Interviewer: How does an antibody hold a site where greasy helical side chains lie beside a polar loop with exposed backbone? That is the problem on superoxide dismutase.

The target sequence is: MKLLCLDIPQPGASLEKYQPHMLDELRHTWQLYKDGIVRDIYFRQDRPGVVIIAECESVEAARQVLGEFPLAKAGLIGWDVIPLGAFHWEALFAPGNA

The starting antibody Fv is: VH: EVQLVQSGAEVKKPGSSVKVSCKASGGIWLLSHFSWVRQAPGQGLEWMGAINALDGTTNYAQKFQGRVTITADESTSTAYMELSSLRSEDTAVYYCARSFYNFNAFMYWGQGTLVTVSS VL: NFMLTQPHSVSESPGKTVTISCTRSSGSITDLFVQWYQQRPGSAPTTVIYENDIRPSGVPDRFSGSIDSSSNSASLTISGLKTEDEADYYCQSYDIDNRVYIFGGGTKLTVL

Designer: Every structure and binding outcome here is computed rather than measured. H: and L: mark the binder's heavy and light chains, target residues have no prefix, and numbering is sequential along each chain.

Initially, H:I28, H:L31 and H:Y101 cover a hydrophobic patch formed by M22, L23, L26 and F43. H:F103 lies against L15, Y18 and P48, while H:N102 hydrogen-bonds to the loop backbone at R44 and R47.

Interviewer: Would H:I28->Y/L:F33->W/L:R55->G strengthen the grip?

Designer: No, the predicted grip weakens. H:I28 rests on M22, L23 and L26, while L:F33 and L:R55 only graze P48 and E16. Tyrosine may crowd the helix, but the variant has no reliable pose, and any of the mutations could be responsible.

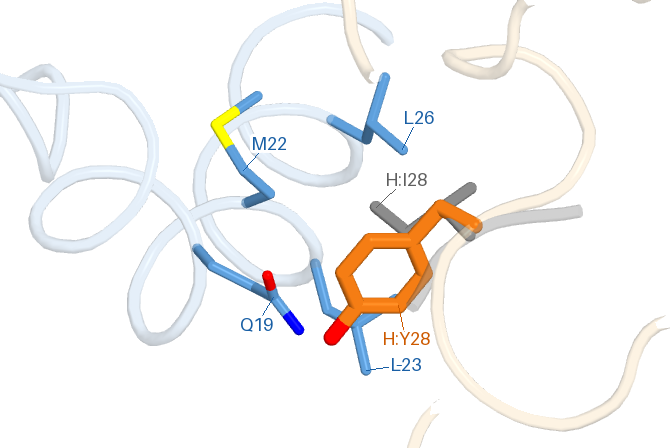
H:I28->Y near Q19, M22, L23 and L26, with the old side chain gray, the new one orange and target residues blue. Throughout, dashed lines are the polar contacts of just the one model drawn; some don't hold up in repeat predictions, and the text doesn't count them.

Interviewer: Is H:A105->P/H:M107->Q/L:L32->N beneficial, detrimental or neutral?

Designer: Strongly detrimental in the prediction, with no dependable pose. Only H:M107 has a steady contact beforehand, on L15. Glutamine may suit that leucine poorly, or proline may distort CDR-H3.

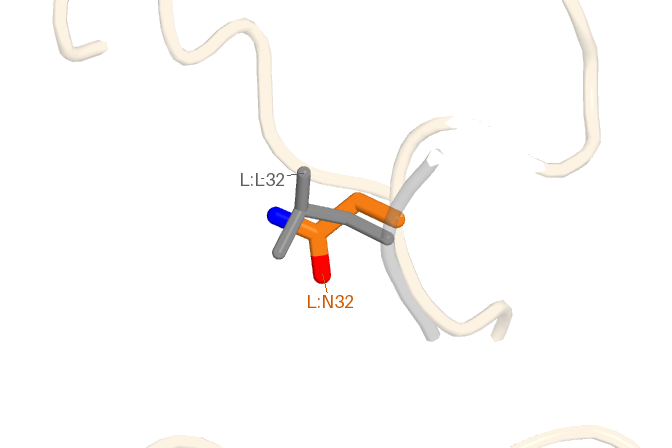
L:L32->N overlaid on the earlier pose, with no target residue close enough to draw.

Interviewer: Does H:I28->M/H:N102->V/L:E51->L bind more tightly or more loosely?

Designer: More loosely, as modelled, and its placement is uncertain. Valine lacks the amide that lets asparagine pair with a backbone, though changes against the helix at H:I28 and against P48 at L:E51 could also matter.

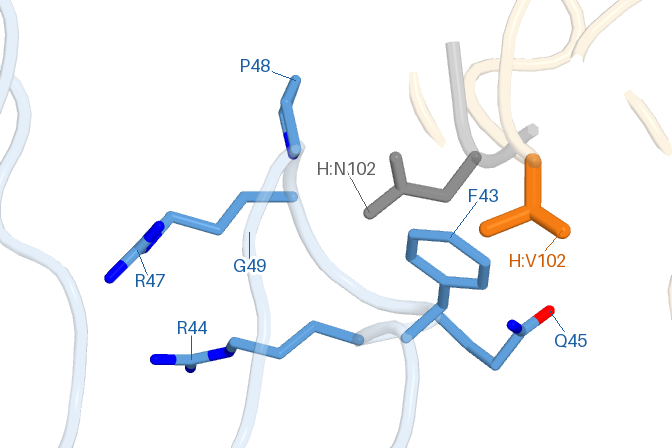
H:N102->V beside F43, R44, R47 and P48.

Interviewer: Is binding better after H:F100->D, or not?

Designer: It is predicted to be much worse. The ring lies against Q19, and aspartate may surrender that packing without finding a partner for its charge. No trustworthy pose confirms this.

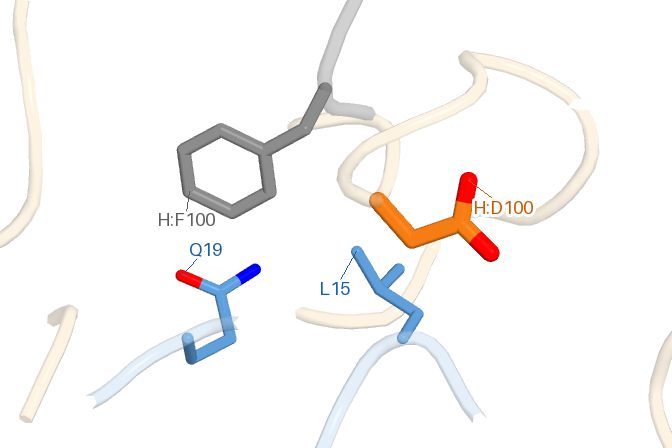
H:F100->D overlaid on the earlier pose near L15 and Q19.

Interviewer: Does H:N102->E improve binding?

Designer: No, predicted binding falls, and the pose is unresolved. Glutamate is longer and cannot donate hydrogen bonds, so it probably matches the R44 and R47 backbone less well.

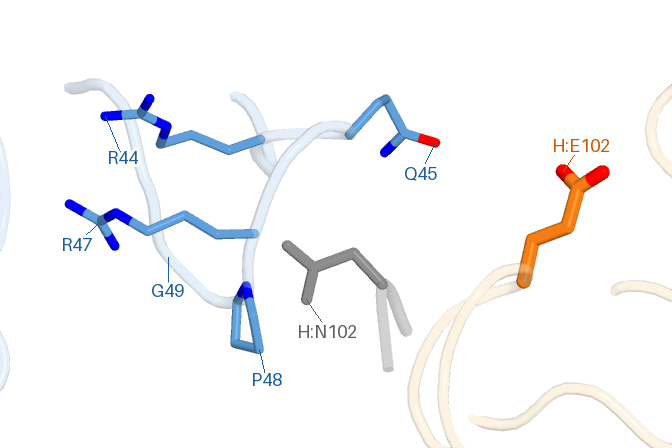
H:N102->E overlaid on the earlier pose near R44, R47 and P48.

Interviewer: Would H:A105->V/L:L32->Q/L:I96->L strengthen the grip?

Designer: Yes, the modelled gain is large, and this replaces the start as the working design. H:V105 reaches L15 and L:Q32 brushes Q45 and D46, where their predecessors have no steady contact. L:L96 stays against Q45, and H:Y108 gains a hydrogen bond to Q19. More carbon beside leucine and an amide beside the polar loop both make sense, but neither effect is isolated.

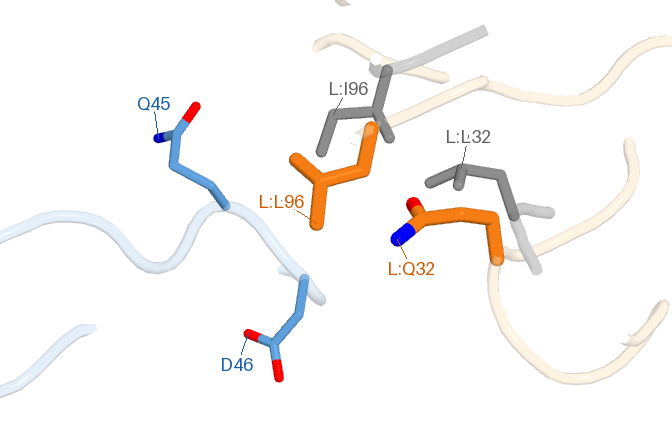
L:I96->L/L:L32->Q beside Q45 and D46.

Interviewer: Which label fits H:F100->H/H:Y101->I/L:E51->R?

Designer: Severely detrimental, by prediction. In the working design, H:F100 meets Q19 and M22, H:Y101 spans L15, Y18, M22 and F43, and L:E51 is marginal. Smaller side chains may leave that broad surface uncovered, although the new contacts are unknown.

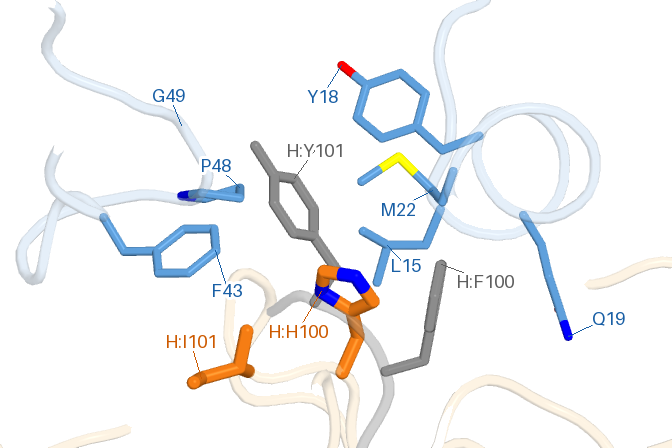
H:Y101->I/H:F100->H overlaid on the earlier pose near L15, Y18, Q19, M22 and F43.

Interviewer: Is H:F100->Q/H:Y108->L/L:Y50->W tighter or looser?

Designer: Far looser in the model, without a credible pose. Leucine cannot reproduce the hydrogen bond from H:Y108 to Q19, tryptophan may fit L15 less well than L:Y50 does, and the H:F100 ring goes too.

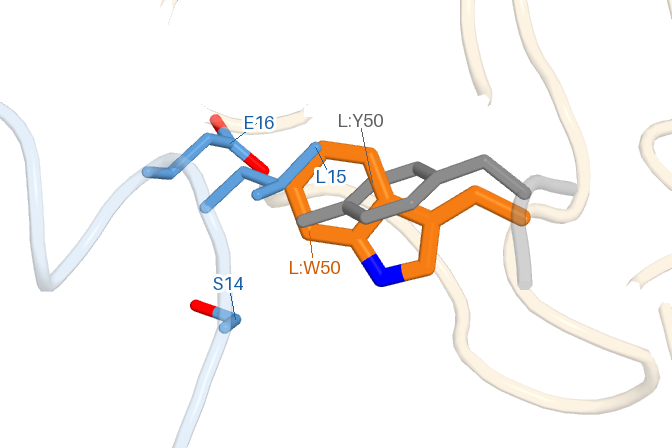
L:Y50->W overlaid on the earlier pose near S14, L15 and E16.

Interviewer: Is binding better after H:F100->V/L:Y50->F/L:E51->S?

Designer: No, it is computed to be much worse. The original residues touch Q19, M22, L15 and, lightly, P48. Valine shortens the reach and phenylalanine drops a hydroxyl, but with no settled pose the cause stays open.

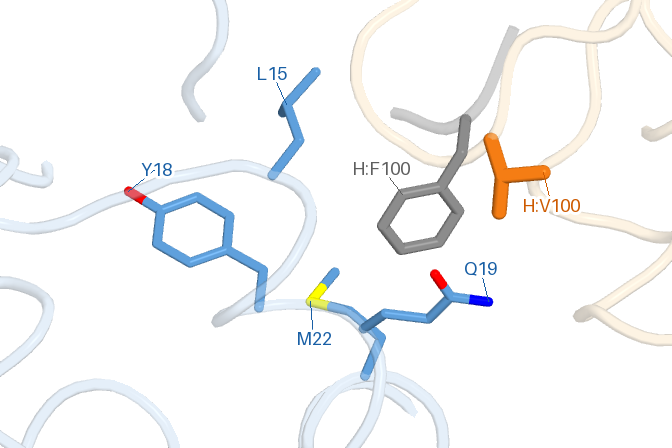
H:F100->V overlaid on the earlier pose near Q19 and M22.

Interviewer: Does H:N102->W help?

Designer: No, expected binding drops. The asparagine at this stage touches L15 and P48. Tryptophan reaches M22, F43 and P48, but H:Y101 loses L15, suggesting that the big ring fits at its neighbor's expense.

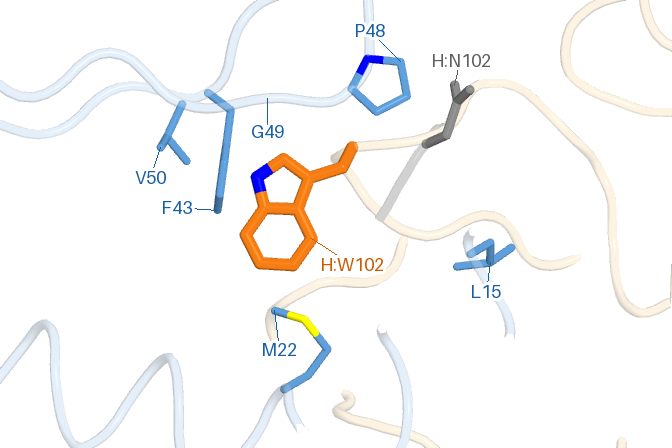
H:N102->W among L15, M22, F43 and P48.

Interviewer: Would H:L31->S/L:Q32->L/L:I54->G tighten the hold?

Designer: No, the predicted hold weakens sharply, leaving no clear pose. H:L31 covers M22 and L26, a job for which serine is probably too small and polar. The light-chain residues only skim the target but may contribute.

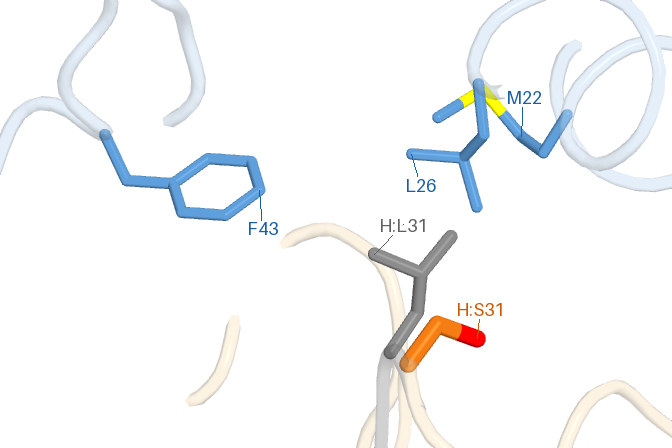
H:L31->S overlaid on the earlier pose near M22, L26 and F43.

Interviewer: How would you label H:I28->R?

Designer: Highly detrimental, as computed. Isoleucine sits on M22 and L23, whereas arginine, in a different pose, forms a salt bridge with D80 and leans on I82. The hydrophobic patch apparently rejects the charge, and a salt bridge elsewhere does not compensate.

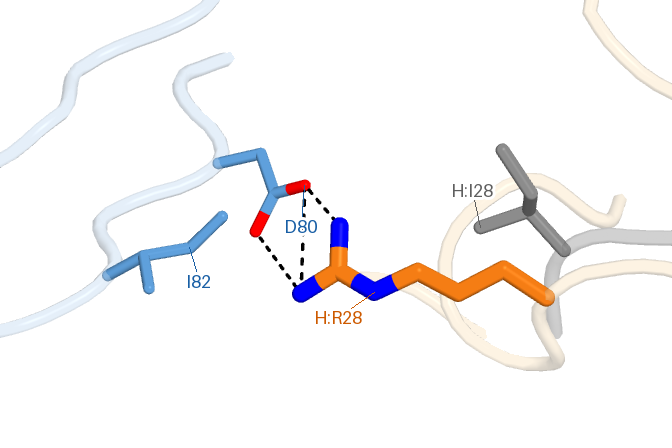
H:I28->R near D80 and I82, with the old binder overlaid on the new pose.

Interviewer: Does H:G27->Y/H:Y108->F/L:I54->V bind more tightly or more loosely?

Designer: More loosely, the prediction says. H:Y27 finds no steady partner, L:V54 loses faint contact with A13 and S14, and H:Y101 leaves L15. H:F108 merely grazes Q19, lacking the hydroxyl for a hydrogen bond, which plausibly explains part of the loss.

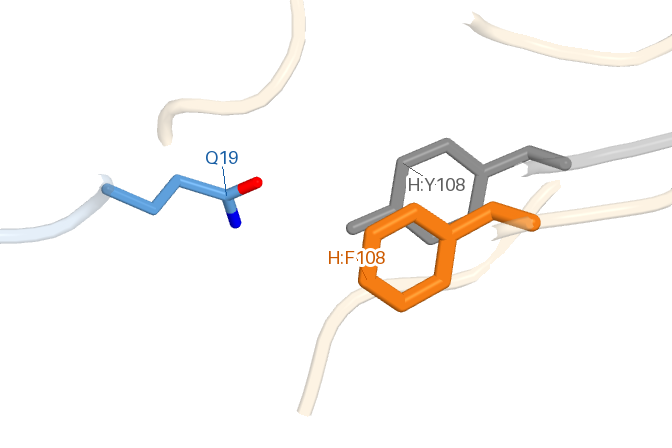
H:Y108->F beside Q19.

Interviewer: Is binding better after L:R55->K/L:P56->L/L:L96->W, or not?

Designer: It is modelled as worse. L:K55 still skims E16, L:L56 presses on E16 more than proline does, and L:W96 keeps Q45, but H:F100 loses Q19. Added bulk at the edges may disturb the center.

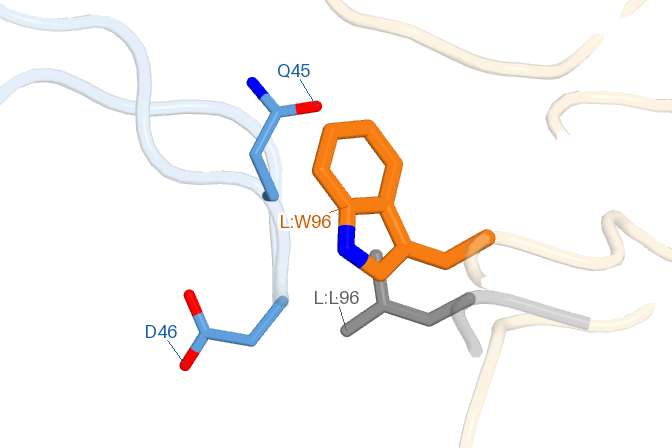
L:L96->W beside Q45 and D46.

Interviewer: Does H:L54->M/H:F100->D/L:Q32->M improve binding?

Designer: No, predicted binding falls steeply, with no reliable placement. H:L54 has no steady contact and L:Q32 only light ones. Aspartate replacing the ring on Q19 and M22 is the likeliest cause, given its earlier result alone.

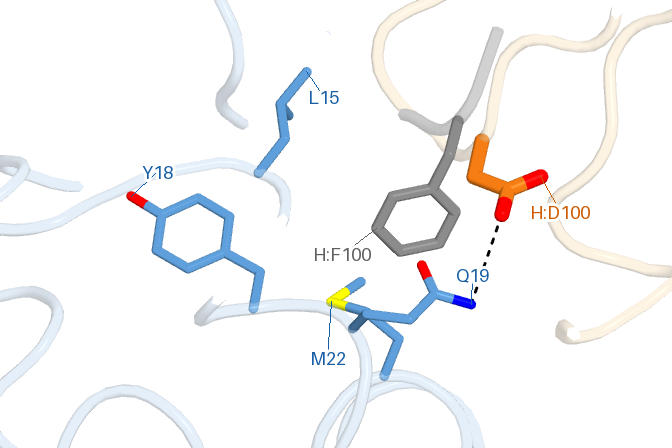
H:F100->D near L15, Y18, Q19 and M22.

Interviewer: Would H:F100->E strengthen the grip?

Designer: Yes, the predicted grip strengthens, and this becomes the working design. Packing against Q19 and M22 gives way to a hydrogen bond with Q19, although H:Y101 loses F43. Glutamate has aspartate's charge with one more methylene, so reach may be the difference.

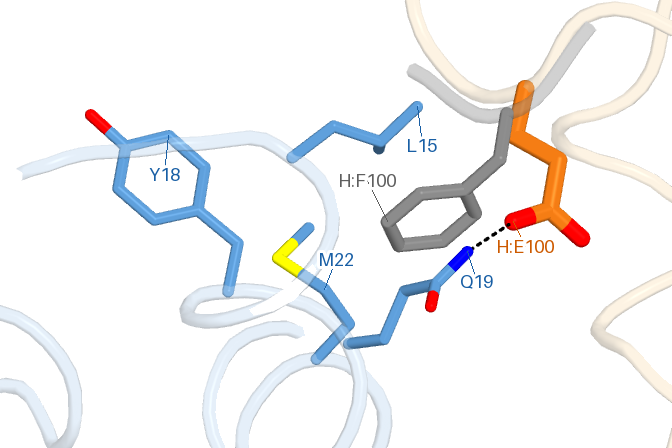
H:F100->E near L15, Y18, Q19 and M22.

Interviewer: Is H:E100->R beneficial, detrimental or neutral?

Designer: Very detrimental in the model. Glutamate bonds to Q19, while arginine yields no convincing pose. Its greater length or reversed charge may be unsuitable here.

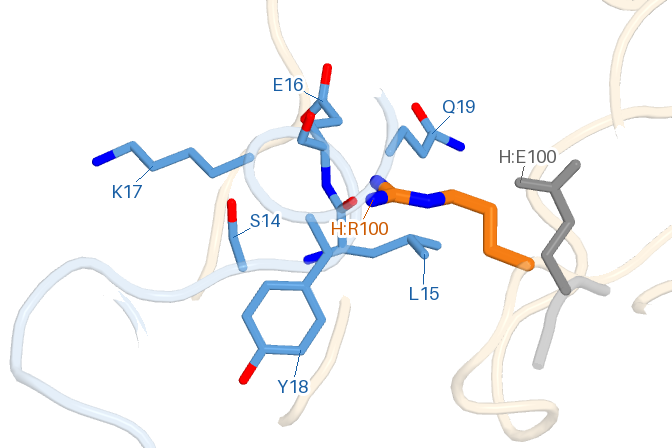
H:E100->R overlaid on the earlier pose near L15, E16 and Q19.

Interviewer: Is H:L30->I/H:S99->T/H:N104->R tighter or looser?

Designer: Tighter, as predicted, so the working design takes all three. None of the old residues has a steady contact, nor do H:I30 and H:T99. H:R104, however, hydrogen-bonds to both the side chain and backbone of Q45, and L:Q32 moves a hydrogen bond from the D46 backbone to that of Q45. Arginine's long reach is a plausible cause, though it is not isolated.

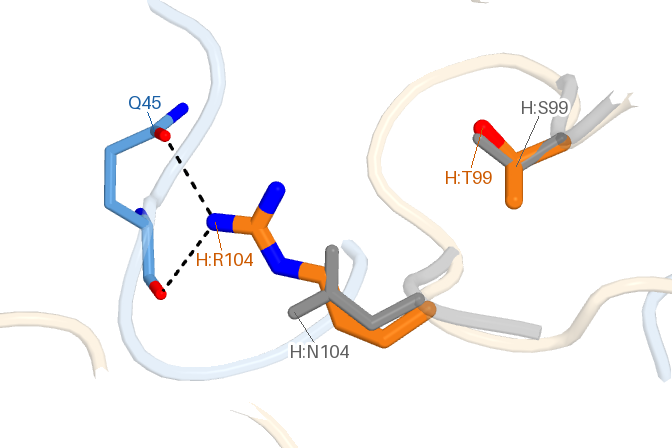
H:N104->R/H:S99->T shown with Q45.

Interviewer: Which design is best overall?

Designer: That one, predicted to bind far better than the start, with a confidently modelled interface. It carries H:L30->I/H:S99->T/H:F100->E/H:N104->R/H:A105->V/L:L32->Q/L:I96->L.

Its sequence is: VH: EVQLVQSGAEVKKPGSSVKVSCKASGGIWILSHFSWVRQAPGQGLEWMGAINALDGTTNYAQKFQGRVTITADESTSTAYMELSSLRSEDTAVYYCARTEYNFRVFMYWGQGTLVTVSS VL: NFMLTQPHSVSESPGKTVTISCTRSSGSITDQFVQWYQQRPGSAPTTVIYENDIRPSGVPDRFSGSIDSSSNSASLTISGLKTEDEADYYCQSYDLDNRVYIFGGGTKLTVL

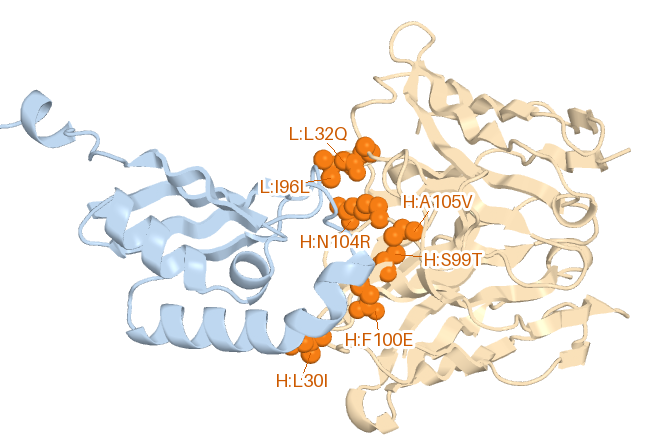
The final complex, with the target pale blue, the binder pale orange and side chains that differ from the start as orange spheres.

Interviewer: What does this target want from a binder?

Designer: The predictions favor hydrophobic cover over the helical face and its neighbors: aliphatic H:I28 and H:L31 on M22, L23, L26 and F43, and aromatic H:Y101, H:F103, L:Y50 and L:F33 around L15, Y18, M22 and P48.

The polar parts favor hydrogen-bonding groups of suitable length. Compact H:N102 meets the backbone of R44, R47 and G49, while H:R104 and L:Q32 bond to Q45 with L:L96 packed alongside. H:Y108 bonds to Q19, L:Y50 to the L15 backbone, and the L:S57 backbone to E16. H:E100 is favored too, although its Q19 bond is not among the final model's main contacts.

The predictions argue most directly against arginine at H:28, aspartate or arginine at H:100, and glutamate or tryptophan at H:102. Less directly, they discourage shrinking H:L31 or H:Y101 and removing the H:Y108 hydroxyl.